Side-chain replacements in a minibinder against a plant TIR domain

The target was a TIR domain-containing protein from the flowering plant group Pentapetalae, possibly a single domain of it. Its site combined an exposed strand edge, a largely nonpolar surface of helices and strands, and loops bearing charged residues.

Target sequence: MAGEDDDGDAVSSTPGGFRLRWDVFLSFRGEDTRATITKSLYEALKSRGVRVFLDDDGLDRGDDIAPSLLEAIDDSAAAIVVLSRRYADSRWCLEELAKICESSRRCLILPVFYQVDPSDVRRQRGPFSEHFSAHELQYGNAVVSRWRSAMAKVGGKAGYVCNSSR

Starting binder sequence: MKLSKRRERKIKSIQKELYDYLREQSGDDDDDDDDDDYATVEMDPENFESLLKFILKMAKKFQ

Here is the predicted structure of the unmutated complex.
């Protein structure tokens, strides 16, 4: 009669060990890509039944939004990272990227270099140079070093280049 | 075997398949250099469809 283990329902041991909530986490800078490559990817994936997490609300920048975003990354089989000119201008994109890179053993990382050079991503140069200079002044070297490491890691991965400037 | 280990092995296998495909499509025939030149392919309509098919294949493996 001891039904008092009080573990509550701690036993809710997970339905099926491989069951992830998302197939794809789509990381992007909305200002640059929401109406272009990100929209095309999202619609094409969703029309084929792929479960795609898209941070489309624009209001998850409140205070404690990061936990739900970080949970989505942990529950995604893959992250498609759309790197664009102003991606690194957003500290939230950089925090996202850092978490994605730290999850690389459990999450496939697929970079899409949208109108940016992979080497500029890898070395934080070109359009990203000013963003990182500003971030160093505002957030300090320790935080920015983590973001630079994530940029270097994703910029060194095999992936896709989308640059129609010919 | 732990669930996280099984997930990591599945991801590693899928990642190798993707990288082999991208390397073949990029035309690189020599990866003996320790160059950081990863294989990248242009996102034209054919490669866009290939990406979608790869994602669908991955999603099925996690069902």
């Amino acid at each position: 009669m001891a039904g008092e283990d009080d573990d509550g329902d701690a036993v809710s041991s997970t339905p099926g060990g491989f069951r992830l909530r998302w197939d794809v986490f789509l990381s992007f800078r909305g200002e640059d890509t929401r109406a272009t490559i990100t929209k095309s990817l999202y619609e094409a994936l969703k029309s084929r039944g792929v479960r795609v997490f898209l941070d489309d609300d624009g209001l998850d920048r409140g205070d404690d939004i990061a936990p739900s975003l970080l949970e989505a990354i942990d529950d995604s089989a893959a992250a498609i990272v759309v790197l664009s000119r102003r991606y690194a201008d957003s500290r939230w994109c950089l925090e996202e990227l850092a978490k994605i890179c730290e999850s690389s053993r459990r999450c496939l990382i697929l970079p899409v270099f949208y109108q940016v050079d992979p080497s500029d991503v890898r070395r934080q140069r070109g359009p990203f140079s000013e963003h990182f200079s500003a971030h160093e002044l505002q957030y300090g070297n320790a935080v920015v070093s983590r973001w630079r490491s994530a940029m270097a890691k994703v910029g060194g991965k095999a992936g896709y280049v989308c640059n129609s400037s010919r | 075997m732990k669930l996280s280990k099984r997930r990591e092995r599945k991801i590693k296998s899928i990642q190798k398949e993707l990288y082999d495909y991208l390397r073949e499509q990029s035309g690189d025939d020599d990866d003996d250099d320790d160059d950081d030149d990863y294989a990248t392919v242009e996102m034209d309509p054919e490669n866009f469809e290939s990406l979608l098919k790869f994602i669908l294949k991955m999603a099925k493996k996690f069902q």

The 63-residue binder met this site with two helices and a short intervening strand. Each step modified the best design so far, called the template. Replacements always refer to the binder, and target residues are marked as such. All structures and outcomes were computed, and none was checked by experiment.

Step 1 made Y38L in the loop before the strand, where the tyrosine lay against target R122, G156 and K157. Predicted binding was essentially unchanged, and the replacement was not kept. Leucine retained only the contact with target G156, suggesting that the ring's wider reach added little.

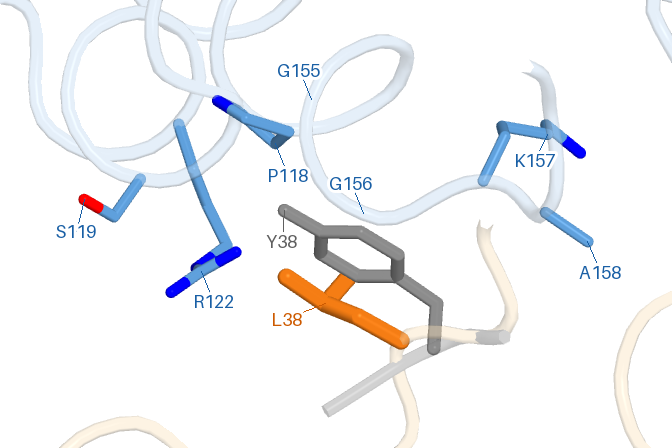
Y38L near target R122, G156 and K157, with the old side chain gray, the new one orange and target residues blue. Only one of the repeated predictions is pictured each time, with dashes for its possible hydrogen bonds; the description keeps to bonds found in a majority of the models.

Step 2 made F48A in the second helix, where the ring rested on target S40, L41 and A44. The variant was a much poorer predicted binder. Alanine made no lasting contact, so covering this patch of target helix probably required a large nonpolar side chain.

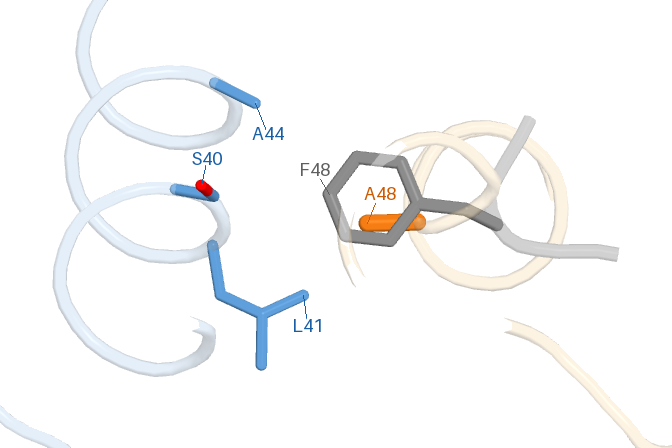
F48A beside target S40, L41 and A44.

Step 3 combined Q15E/A39F/V41W/F54I. Q15 touched target L108, while F54 had no stable partner. A39 and V41 paired through their backbones with target G159, and V41 also bonded to target V161 and touched Y160. The predicted effect was strongly negative. No reliable bound arrangement emerged. Two bulky rings may have obstructed strand pairing, but no replacement was tested alone.

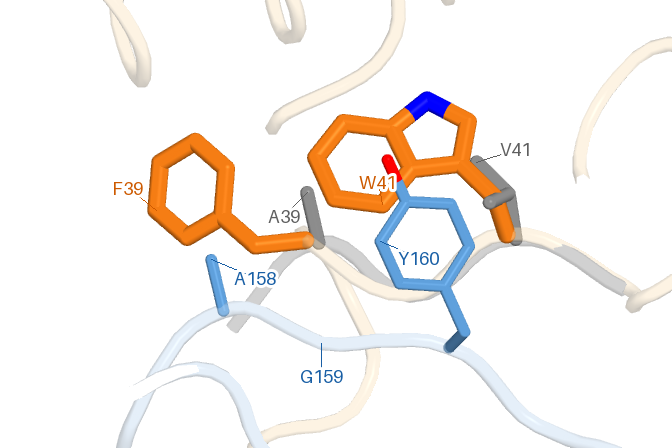
V41W and A39F with target A158, G159 and Y160.

Step 4 introduced L3F/L18G/Y38M/L56I. In the first helix, L3 touched target G17 and L18 covered target L108 and L110. Y38 lay by target R122, G156 and K157, and L56 met target R48 and V50. This was a much poorer predicted binder. G18 lost the leucine's contacts, the other three positions touched less, and R7 lost hydrogen bonds, although Q15 gained some. Glycine, which removes packing and destabilizes helices, was a plausible contributor.

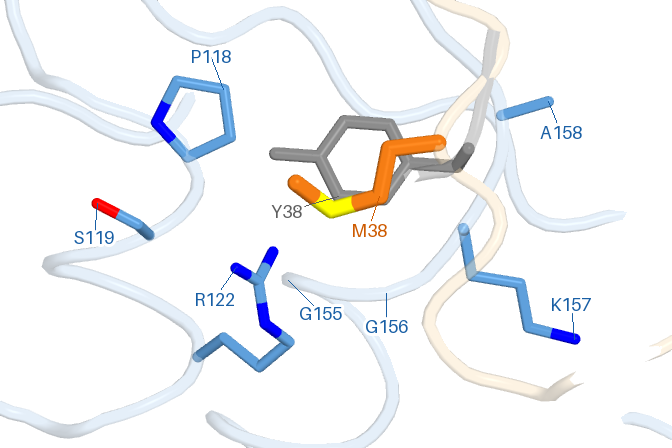
Y38M near target R122, G156 and K157.

Step 5 made E42G at a strand position that only grazed target V161 and N163. The predicted effect was neutral, and the template was retained. Glycine still brushed target V161, and the glutamate side chain appeared dispensable.

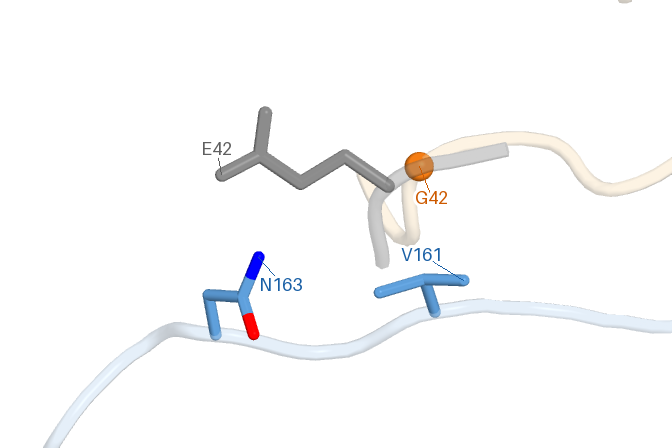
E42G beside target V161 and N163.

Step 6 made A59R in the second helix, next to target D23. Predicted binding stayed about the same, so it was not adopted. Arginine kept that contact and hydrogen-bonded to the backbone of target G49, but L56 lost target V50, perhaps offsetting the gain.

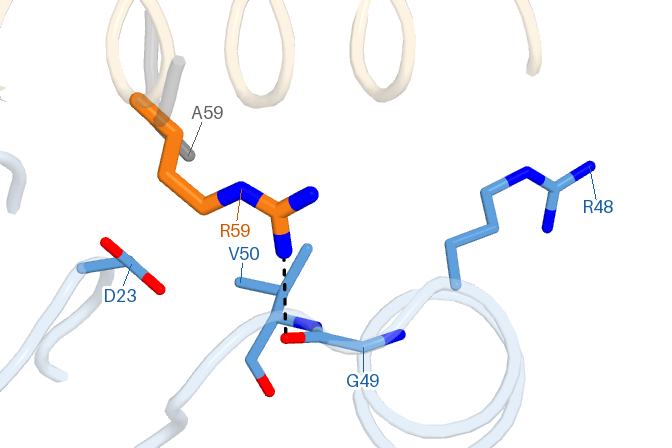
A59R with target D23, G49 and V50.

Step 7 made Q15R in the first helix, where glutamine lay on target L108. The result was a better predicted binder and became the template. Arginine preserved the packing and added a hydrogen bond to the backbone of target S104. Its long chain probably allowed it to cover the leucine while reaching a loop carbonyl.

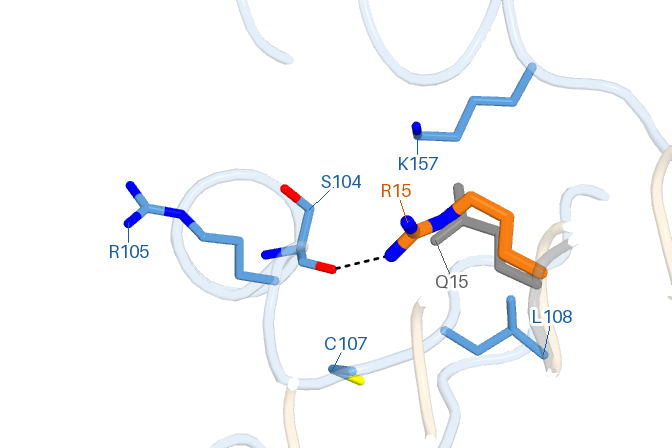
Q15R near target S104, L108 and K157.

Step 8 applied L3M/I14R/R15Y/Y19T to this template. L3 touched target F18, I14 grazed target L108, R15 engaged target S104 and L108, and Y19 rested on target A158. The predicted effect was large and negative. Y15 touched target L108 and K157 without the backbone bond, R14 had no stable partner, M3 only brushed target F18, and T19 kept its contact. The lost bond and a new charge beside a nonpolar patch may both have mattered.

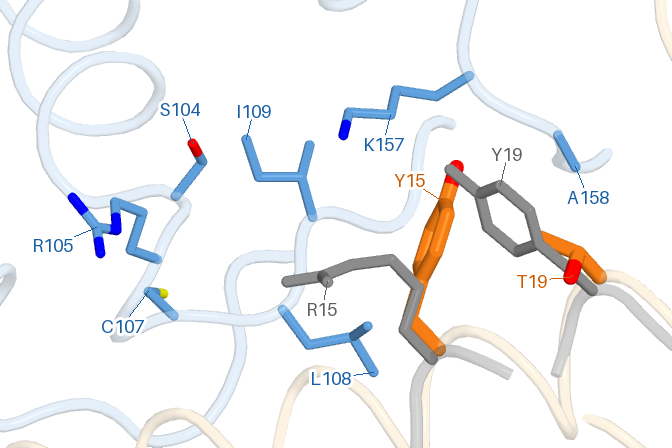
R15Y and Y19T with target S104, L108, K157 and A158.

Step 9 combined R7E/I11S/L22I/L56A. R7 touched target L20 and R106 and bonded to the backbones of target D74, S76 and R106. I11 lay on target R106 to L108, L22 on target A158 to Y160, and L56 on target R48 and V50. The variant was a far poorer predicted binder. I22 kept its partners, but the other three barely reached the target, despite new contacts from Y19 and Q63. Glutamate cannot donate hydrogen bonds to carbonyls as arginine does, and the smaller residues at 11 and 56 probably compounded that loss.

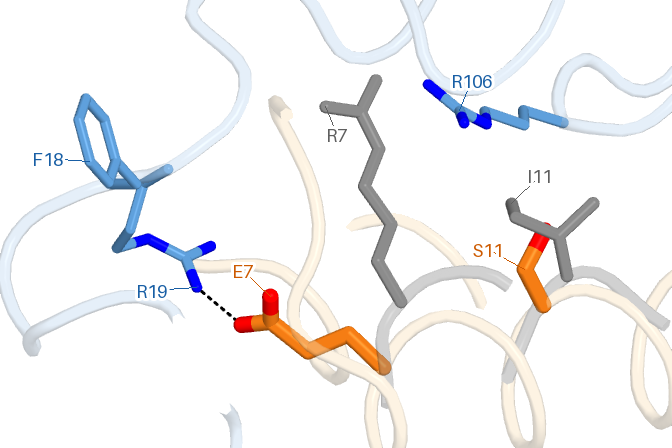
R7E and I11S near target F18 and R106, with the old binder superimposed on the new pose.

Step 10 made I11Y alone, where isoleucine fitted against target R106, C107 and L108. The predicted effect was again strongly negative. Tyrosine reached target A77 and bonded to the backbone of target R106, but left target L108, while L22 lost target G159. The ring was probably too large for the helix to seat as before, even with an added hydrogen bond.

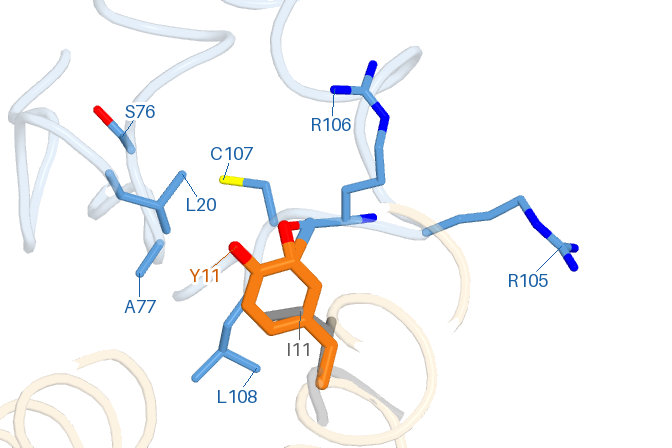
I11Y among target A77, R106, C107 and L108.

Step 11 introduced I11F/I14Y/R15N/A59K. The first three positions clustered around target L108, with R15 also bonded to target S104, and A59 touched target D23. This gave a much poorer predicted binder. The binder shifted, and none of the three new first-helix residues held a contact. K59 formed a salt bridge with target D23 but approached the positive target R51. Aromatic crowding at position 11 would fit step 10, though it was not isolated here.

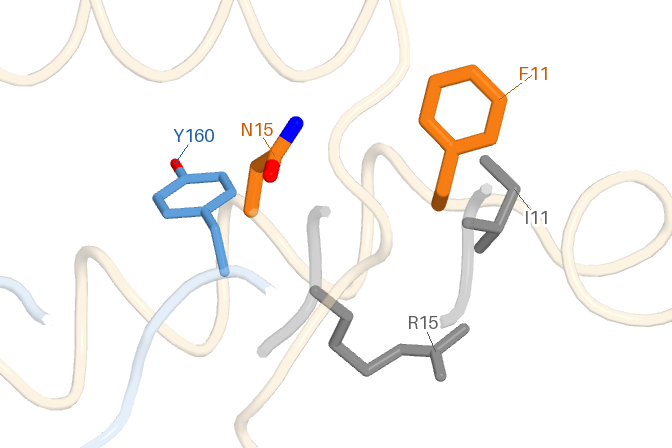
I11F and R15N with target Y160, the old binder overlaid on the new pose.

Step 12 made R7Q/T40L/L51H/Q63D. R7 held its loop backbone bonds, T40 touched target G159 and V161, L51 lay on target L110 and Y160, and the terminal Q63 was free. The predicted effect was negative. The binder moved, Q7 turned to target G17 and F18, and H51 lost target L110. L40 reached target F113 and P118, and D63 paired with target R51 while nearing the negative target D23. Losses at 7 and 51 may have outweighed these gains.

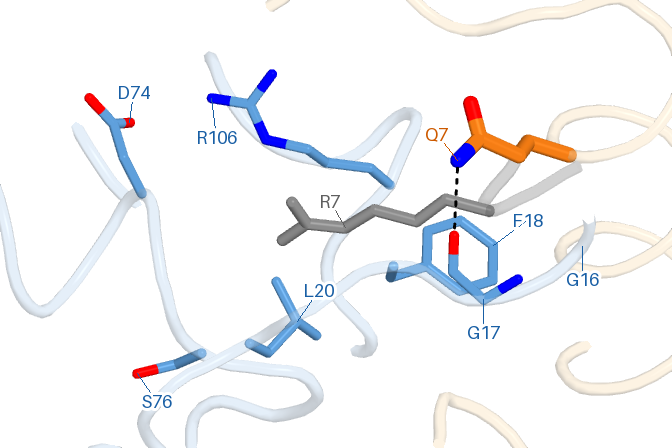
R7Q with target G17, F18, D74, S76 and R106.

Step 13 combined A39V/T40Y/A59V/Q63R. A39 paired with the backbone of target G159, T40 touched target G159 and V161, A59 met target D23, and Q63 had no regular partner. The predicted effect was positive, and this variant became the template. V39 kept the pairing and added target A158. Y40 covered target F113, P118 and V161 and hydrogen-bonded to target R122 and the G155 backbone. V59 added target V50, while R63 formed a salt bridge with target D23 and bonded to the target G49 backbone, despite lying against target R51. Broader packing and new polar bonds probably helped, but their shares could not be separated.

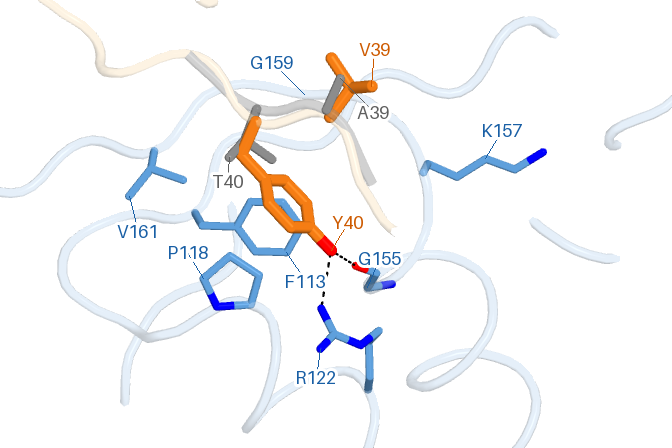
T40Y and A39V with target F113, P118, R122, G155 and G159.

Step 14 applied L3F/R6T/K10F/L18E to the new template. L3, R6 and K10 lay around target G17 and F18, and L18 covered target L108 and L110. The variant was a poorer predicted binder. F3 lost contact, T6 and F10 stayed by target F18, and E18 retained only target L110. A carboxylate on this nonpolar patch was a likely cost, consistent with step 4, although both variants also carried L3F.

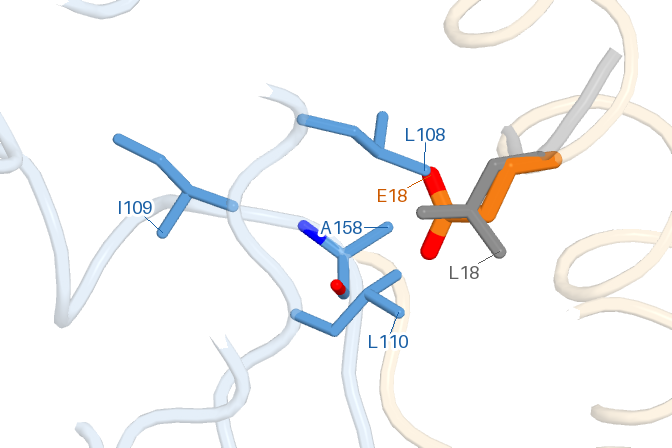
L18E beside target L108 and L110.

Step 15 made R7E/R9E/Y38G/F62Y. R7 bonded to the backbones of target D74, S76 and R106, R9 had no partner, Y38 touched target R122 and G156, and F62 sat among target F18, L20 and A77. The predicted effect was strongly negative. E7 kept only a contact with target F18, E9 remained free, G38 scarcely reached the target, and Y62 lost target L20. As in steps 9 and 12, loss of the R7 bonds was a plausible cause.

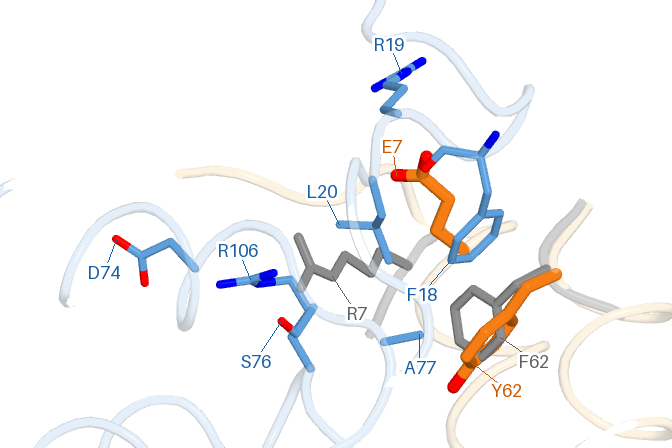
R7E and F62Y with target F18, L20, D74, S76, A77 and R106.

Step 16 introduced L3S/Y38R/Y40E/I55K. L3 touched target G17, Y38 and Y40 both engaged target R122 and nearby residues, and I55 lay on target L45 and V50. The result was a far poorer predicted binder. It could not be placed reliably, leaving no contacts to interpret. Charges at the packed positions 40 and 55 may have been responsible.

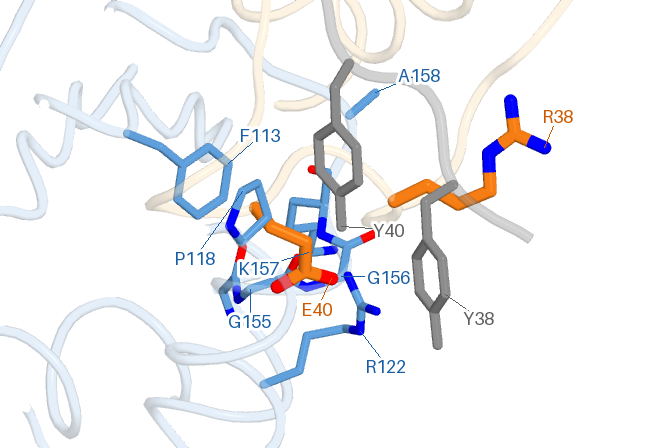
Y40E and Y38R near target F113, P118 and R122, with the variant superimposed on the template's pose.

The best design was that of step 13, carrying Q15R/A39V/T40Y/A59V/Q63R. It was a better predicted binder than the starting design, with a confidently modelled interface.

Final binder sequence: MKLSKRRERKIKSIRKELYDYLREQSGDDDDDDDDDDYVYVEMDPENFESLLKFILKMVKKFR

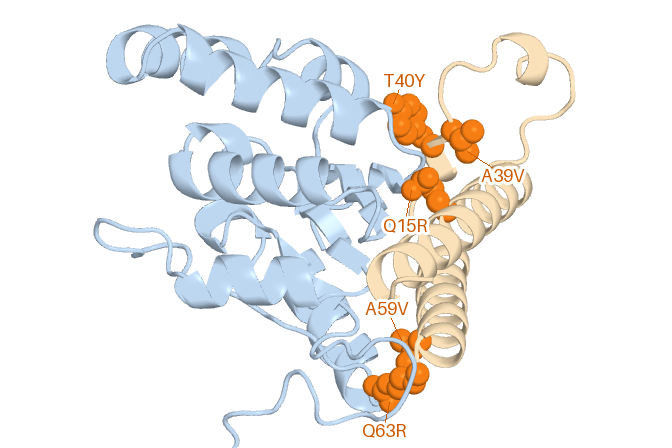
The final complex, with the target pale blue, the binder pale orange and side chains differing from the start as orange spheres.

In the binder's first helix, the predictions favored arginines at 7 and 15 that reached target loop backbones, with aliphatic residues at 11 and 18 over target L108. Along the strand, they favored backbone pairing of positions 39, 41 and 43 with target G159 and V161. In the second helix, they favored a large nonpolar residue at 48 and, less directly, nonpolar packing at 51, 55 and 62. Valines at 39 and 59, tyrosine at 40 and arginine at 63 were favored as a group, while positions 38 and 42 each tolerated a smaller residue. The clearest changes to avoid were alanine at 48 and tyrosine at 11. Combined replacements also argued against losing R7, crowding positions 39 and 41 with rings, and placing charge on nonpolar patches. An extra hydrogen bond or salt bridge did not reliably improve predicted binding when existing packing was lost.